The surface this binder covers on the bacterial ribosomal RNA large subunit methyltransferase H is mostly helical, with leucine and isoleucine side chains lying among charged, polar and aromatic ones, and loops at its edges.

Target sequence: MKEFHLITVGKLKDKHLEAIEADYLKRIKNPKLILHEVKASADHPETEAKNVIKKVETLSSDSKMILLTEFGTEYDSQKFSRWLSTEIQNHCLIFVVCGAQGPSSALKEKAHFQLSLSALTLPHKLARILLVEQLYRAQTIREGHPYHN

Starting binder, a 76-residue minibinder: QHLHFKNFEEFLEYKKKNGYLRGHHYLFRALIALLMYKMLFANFDEESEEEAYKALAEFHKEPRKEEEEEEAAQQQ

Structure prediction before any mutation:
Amino acid sequence: MKEFHLITVGKLKDKHLEAIEADYLKRIKNPKLILHEVKASADHPETEAKNVIKKVETLSSDSKMILLTEFGTEYDSQKFSRWLSTEIQNHCLIFVVCGAQGPSSALKEKAHFQLSLSALTLPHKLARILLVEQLYRAQTIREGHPYHN
Amino acid sequence: QHLHFKNFEEFLEYKKKNGYLRGHHYLFRALIALLMYKMLFANFDEESEEEAYKALAEFHKEPRKEEEEEEAAQQQ
């Protein structure tokens, strides 16, 4: 069984959002989602990219980096669940959510896949919350849990 | 005229009462409601943001509880 990892640049800095995120992280079990916070470097996006890439390499030498971007591939919930089920069989998956500055070109070039949660531009804190909810939803679809219904 | 909103909590309650937040994508709809609310209030400050996130967290607890009760009932 491969692992899920989520790398975020910076902290939520809000106890209410942290509570929502923690609740979803607790519910994601098959596989478990492991959160990693990388230090924000707002003035130096290439330094942020370098730190994210280092973290990816530390976690696994055989991984698939999935970068959340505004213009990445969009899936409905059923397609996302099927895509995720296939990918976890073949790869260690590492999701990356950038900070307020958004992803650098270096991250975009390094990423194996670019995923979009919505055609709407989402603030990075809300995009982070929505991602963990969507990963939980994909699990419930895979398991037949009524959460998705 | 009494249809205005002091804060996001009131706006979210209005959306909830009108059935806007029903269904399986309730958290996504609540997040969209927050974005719409922020656009309606150009001066959305840090204190208003924290209050909105609190209301969102309280709403998150409600739908999860209802789902658990429905799931338990279906399995009996």

Every structure and binding outcome here is computed rather than measured. Each variant is built on the best design so far, called the reference, and compared with it. Edits always refer to the binder. At the start, its second helix lies against the target's Leu126, Leu130 and Glu133, and its third against the target's His16, Leu17 and Ile20.

Predicted binding for Glu67Asp is about level with the reference. Neither side chain at this fourth-helix position holds a steady contact with the target, so shortening it probably matters little. Glu67 stays.

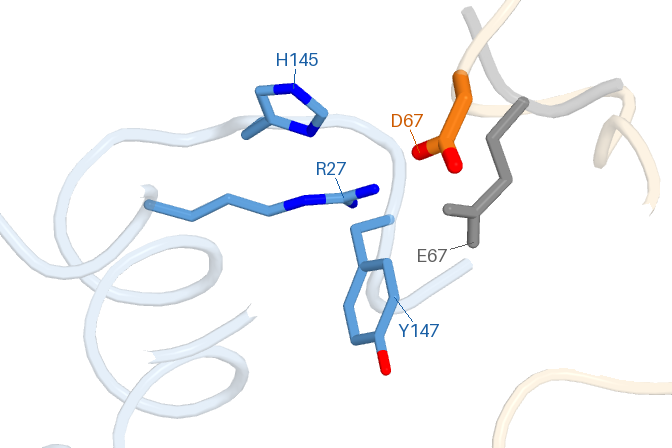
Glu67Asp near the target's Arg27, His145 and Tyr147, with the old side chain gray, the new one orange and target residues blue. Each close-up shows one of several predicted models, with close polar atoms joined by dashes; the discussion ignores those that don't recur across predictions.

The computed call for Phe28Lys is a gain. In the second helix, phenylalanine rests on the target's Leu130. Lysine keeps that contact and adds a salt bridge to the target's Glu74, a hydrogen bond to its Leu117 backbone and packing against its Ser118. The site seems to suit a greasy stem with a charged tip. This variant becomes the reference.

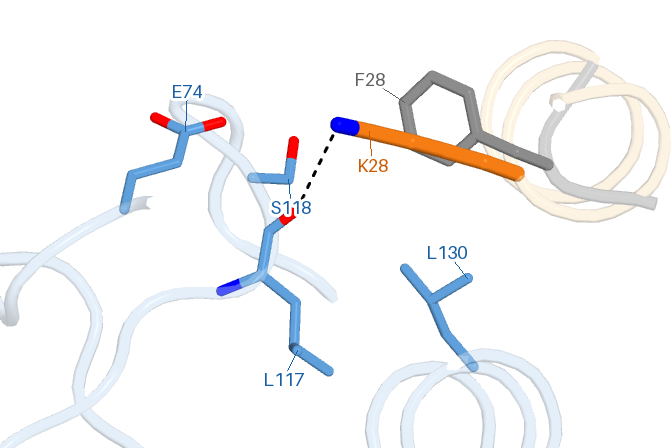
Phe28Lys with the target's Glu74, Leu117, Ser118 and Leu130.

For Leu27Lys, the prediction is much poorer binding. The leucine, also in the second helix, lies against the target's Tyr24 and Glu133, whereas the variant yields no reliable model of the complex. A nearby glutamate may look inviting for lysine, but burying the charge could cost more than pairing repays. Leu27 stays.

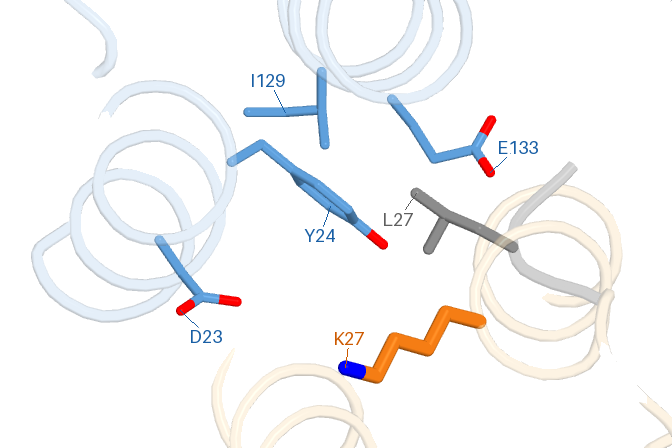
Leu27Lys with the target's Asp23, Tyr24, Ile129 and Glu133.

With Leu27Met, the target is expected to find the binder a tighter partner. Methionine keeps the contact with the target's Glu133 but not its Tyr24. The binder's Leu31 now reaches the target's Ile129, although Lys28 loses its salt bridge. A flexible, uncharged chain may let the helix settle better, but these mixed changes do not fully explain the gain. Met27 is carried forward.

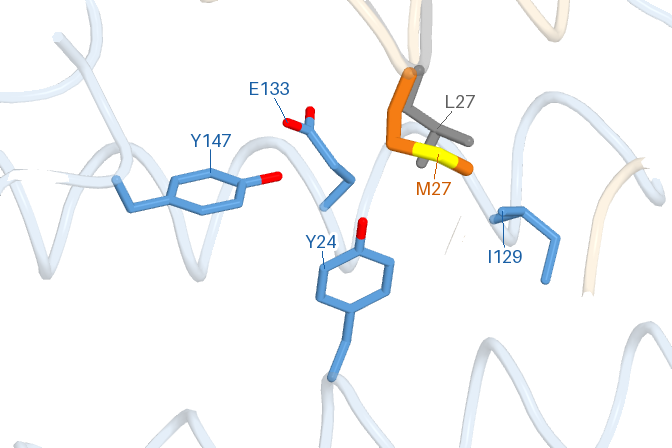
Leu27Met with the target's Tyr24, Ile129, Glu133 and Tyr147.

Modelled binding for Tyr53Ala is far weaker than for the reference. This third-helix tyrosine covers the target's Asp14 and Leu17, while alanine reaches only Leu17. The binder's Leu31 and Ile32 also lose the target's Leu126 and Leu120, respectively, suggesting that the ring helps seat both helices. Tyr53 stays.

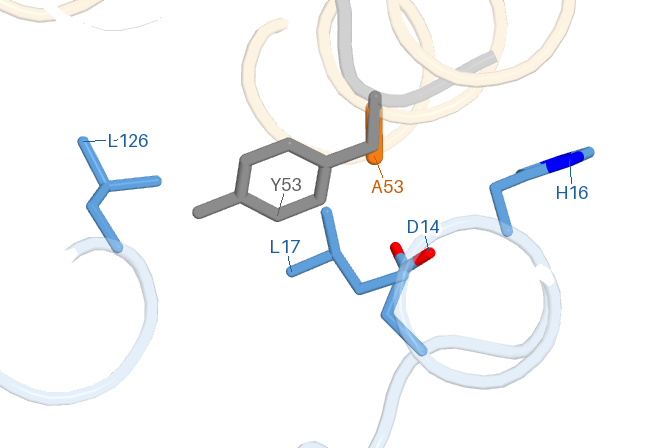
Tyr53Ala with the target's Asp14, His16, Leu17 and Leu126.

His24Gly/Leu35Val comes out as a predicted gain. In the loop before the second helix, glycine gives up histidine's packing on the target's His148 and Asn149 but keeps the backbone hydrogen bond to its Arg137. Within the helix, Leu35 only grazes the target's loop from Leu120 to Pro123, whereas valine sits against Leu120. Smaller residues may allow a closer fit, though neither edit can be credited alone. Both enter the reference.

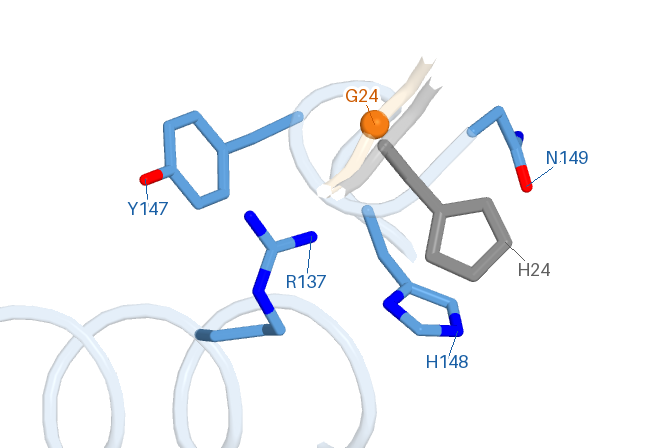
His24Gly with the target's Arg137, Tyr147, His148 and Asn149.

His25Asn leaves computed binding essentially unaffected. This loop residue trades packing on the target's Arg137 for hydrogen bonds to its Ser77 and Gln134, and the binder's Lys28 regains its salt bridge. New hydrogen bonds need not pay, since polar groups must shed water to form them. His25 stays.

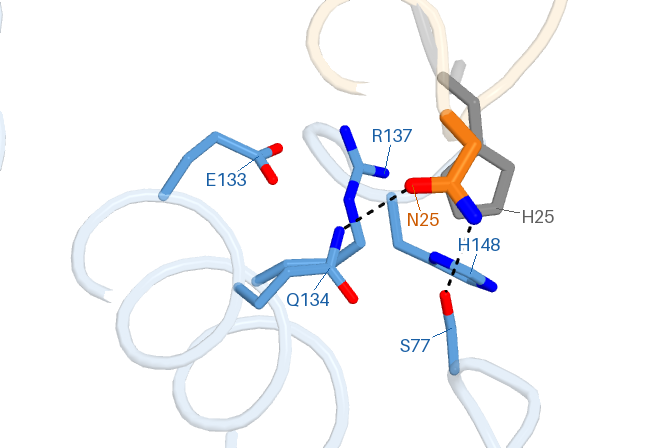
His25Asn with the target's Ser77, Glu133, Gln134, Arg137 and His148.

Given Met27Trp/Val35His, the target is predicted to find a far looser partner. Methionine lies on the target's Glu133 and valine on its Leu120, but the variant cannot be placed with confidence. Tryptophan may be too bulky, or histidine too large and polar beside a leucine. Neither is kept.

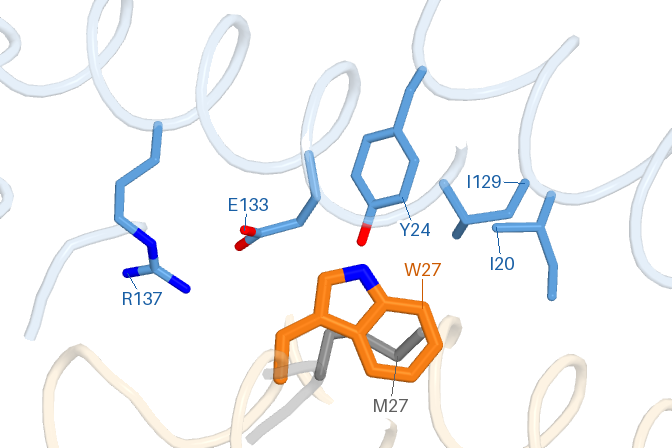
Met27Trp with the target's Ile20, Tyr24, Ile129, Glu133 and Arg137.

Binding for Leu31Ile seems level with the reference in the models. Isoleucine stays on the target's Leu126 and Leu130 while losing its Ile129. This hydrophobic patch under the second helix apparently accepts either branching pattern. Leu31 stays.

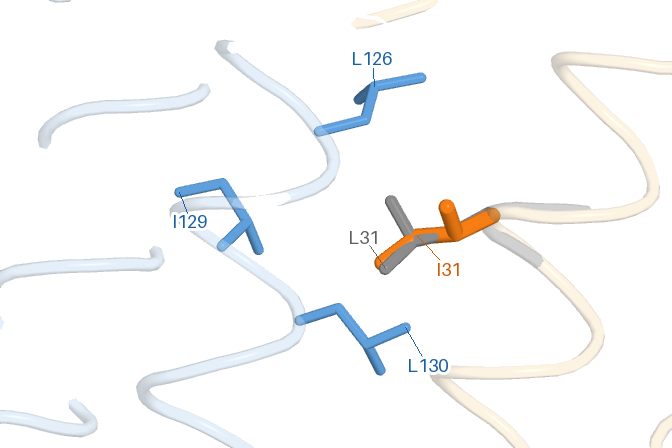
Leu31Ile with the target's Leu126, Ile129 and Leu130.

The predicted call for His25Asn/Tyr37Phe/Tyr53Leu/Glu70Ala is a loss. Asn25 hydrogen-bonds to the target's Ser77, Gln134 and Arg137, while positions 37 and 70 make no lasting contact before or after. Leu53 keeps the target's Leu17 but exchanges its Asp14 for His16. Given the alanine result, losing the tyrosine is the likeliest cause, though it is not isolated here. The reference stands.

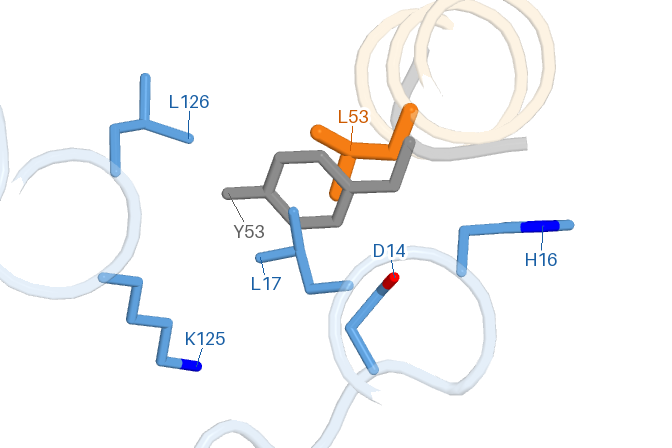
Tyr53Leu with the target's Asp14, His16, Leu17, Lys125 and Leu126.

For Tyr53Phe/Ala57Lys, the models point to much poorer binding. No trustworthy complex emerges to show what replaces the contacts of Tyr53 with the target's Asp14 and Leu17, or of Ala57 with its His16 and Ile20. The missing hydroxyl could matter, as could a charge placed against isoleucine. Both edits are dropped.

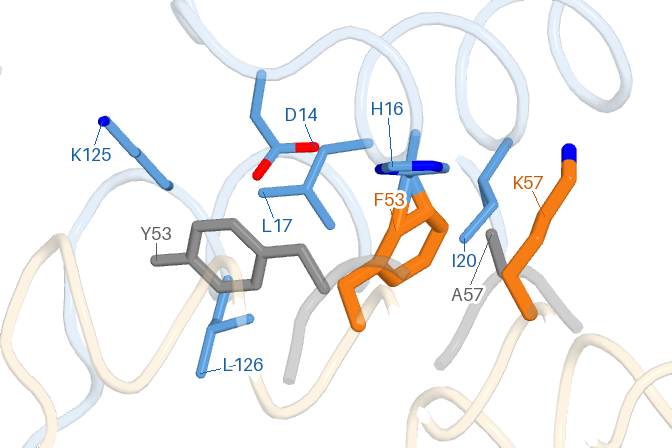
Tyr53Phe/Ala57Lys with the target's Asp14, His16, Leu17, Ile20, Lys125 and Leu126.

Tyr26Phe/Leu31Ile is expected to make a largely unchanged partner for the target. At the start of the second helix, phenylalanine rests on the target's Tyr147 just as tyrosine does, so the hydroxyl looks dispensable. Ile31 this time matches leucine's contacts with the target's Leu126, Ile129 and Leu130. The reference stands.

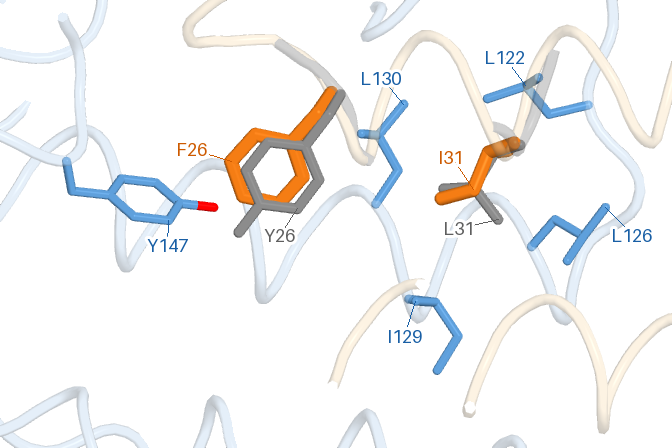
Tyr26Phe/Leu31Ile with the target's Leu122, Leu126, Ile129, Leu130 and Tyr147.

Computed binding for His25Asn/Tyr26Trp/Leu31Ile/Ala57Tyr is stronger than for the reference. Asn25 hydrogen-bonds to the target's Ser77, Gln134 and Arg137, Trp26 lays a broader ring on its Tyr147, and Ile31 holds its Leu126 and Leu130. Tyr57 adds the target's Ala19 to the His16 and Ile20 that alanine touches. Elsewhere, the binder's Lys28 and Lys61 form salt bridges to the target's Glu74 and Asp23, respectively. Since the edits at 25 and 31 are each neutral alone, the larger rings are plausible contributors, but the combination may matter. All four enter the reference.

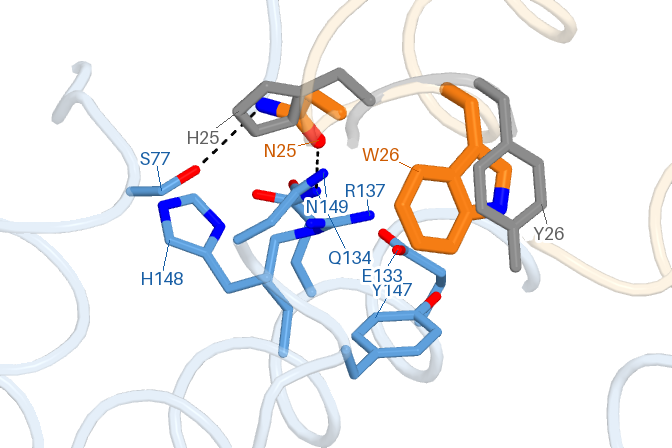
His25Asn/Tyr26Trp with the target's Ser77, Glu133, Gln134, Arg137, Tyr147, His148 and Asn149.

Glu50Gln/Lys54Tyr/Lys61Glu/Glu66Ile registers as a large predicted loss, with no dependable binding arrangement. In the reference, Glu50 brushes the target's Asp14 and His16, Lys54 leans on that His16, Lys61 pairs with its Asp23, and Glu66 hydrogen-bonds to its Asn149. Glu61 would put one acid beside another, and Ile66 has no side-chain hydrogen bond to offer. Either may contribute, and none of the edits is kept.

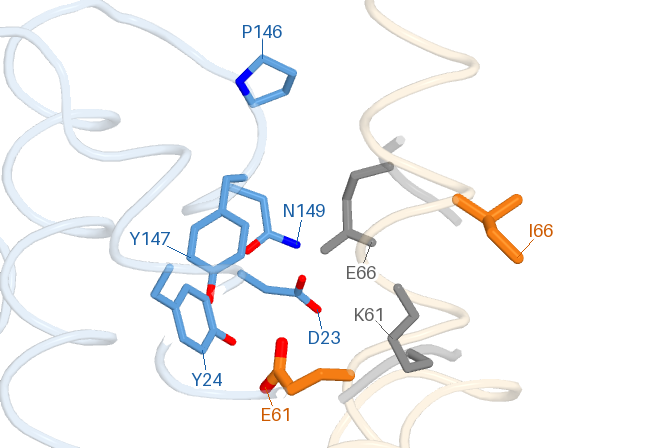
Lys61Glu/Glu66Ile, laid onto the reference pose, with the target's Asp23, Tyr24, Pro146, Tyr147 and Asn149.

The forecast for Asn25Gln/Tyr53Val/Lys54Arg/Glu67Asp is far poorer binding, and the variant's position on the target is uncertain. Longer glutamine might overshoot the target's Ser77, Gln134 and Arg137, and valine lacks the ring that covers its Asp14 and Leu17. Arg54 keeps the charge beside the target's His16, and Glu67 only skims its Tyr147, so those edits look milder. The reference stands.

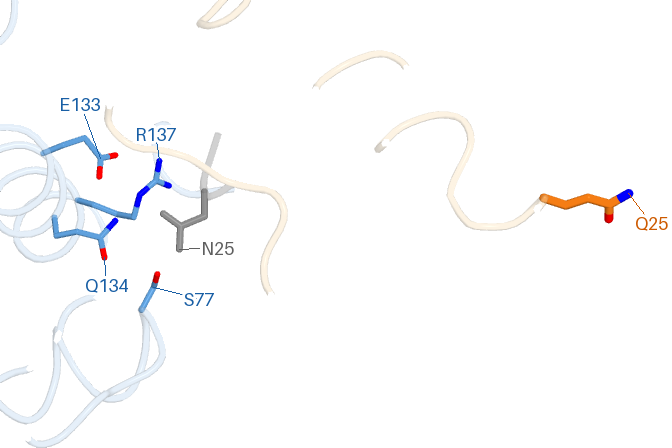
Asn25Gln, laid onto the reference pose, with the target's Ser77, Glu133, Gln134 and Arg137.

With Met36Glu/Glu70Ala, the target is predicted to find much the same partner. Position 36 in the second helix has no steady contact either way, and alanine at 70 touches the target's Pro146 as glutamate does. The binder's Gly24 loses its hydrogen bond to the target's Arg137 at no evident net cost. Neither edit is adopted.

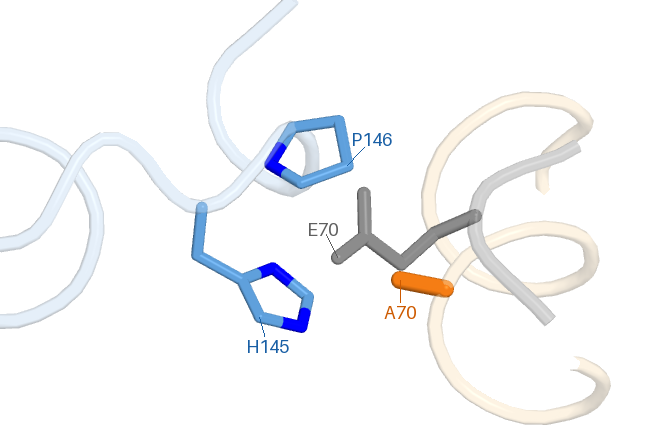
Glu70Ala with the target's His145 and Pro146, the old binder laid onto the new pose.

Predicted binding for Met27Lys/Leu34Ile/Tyr53Glu/Lys54Glu is far below that of the reference, with no credible complex. The original residues contact the target's Glu133, Leu126, Asp14 and Leu17, and His16, respectively. Lysine at 27 is already damaging in an earlier variant, and Glu53 would replace a ring with an acid next to the target's Asp14. The blame cannot be divided, and all four edits are dropped.

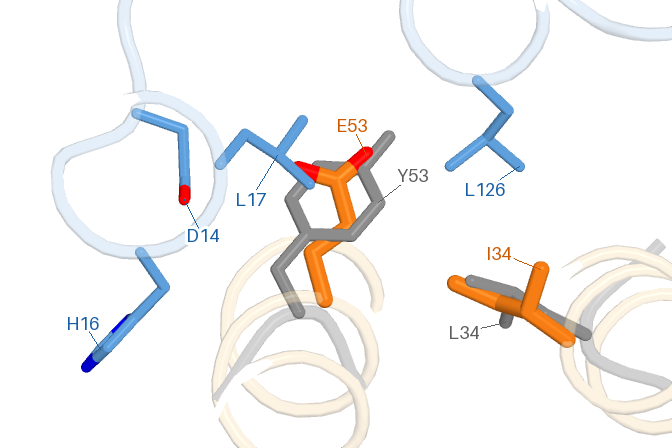
Leu34Ile/Tyr53Glu, laid onto the reference pose, with the target's Asp14, His16, Leu17 and Leu126.

The best design overall carries His24Gly/His25Asn/Tyr26Trp/Leu27Met/Phe28Lys/Leu31Ile/Leu35Val/Ala57Tyr. It is predicted to bind far better than the starting binder, with a confidently modelled interface.

Final sequence: QHLHFKNFEEFLEYKKKNGYLRGGNWMKRAIIALVMYKMLFANFDEESEEEAYKALYEFHKEPRKEEEEEEAAQQQ

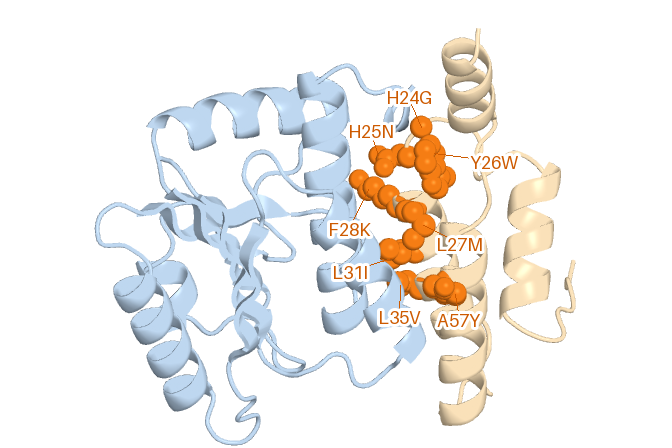
The whole final complex, with the target pale blue, the binder pale orange and side chains that differ from the start as orange spheres.

The predictions favor a binder whose second and third helices carry the interface. In the second, they favor an aromatic ring at 26 on the target's Tyr147, methionine at 27 against its Glu133, and lysine at 28 reaching across its Leu130 toward Glu74. Aliphatic side chains at 31, 34 and 35 cover the target's Leu126, Leu130 and Leu120. In the preceding loop, Gly24 and Asn25 suit the region around the target's Arg137, though both enter alongside other edits.

In the third helix, the models favor keeping Tyr53 over the target's Asp14 and Leu17. The best design also places Leu56, Tyr57 and His60 around the target's Ile20, and Lys61 opposite its Asp23. Positions 36, 67 and 70 appear tolerant of the edits tried. The clearest things to avoid are lysine at 27 and stripping away the ring at 53. Combined edits also cast suspicion on tryptophan at 27, histidine at 35, lysine at 57, and acids facing the target's Asp14 or Asp23.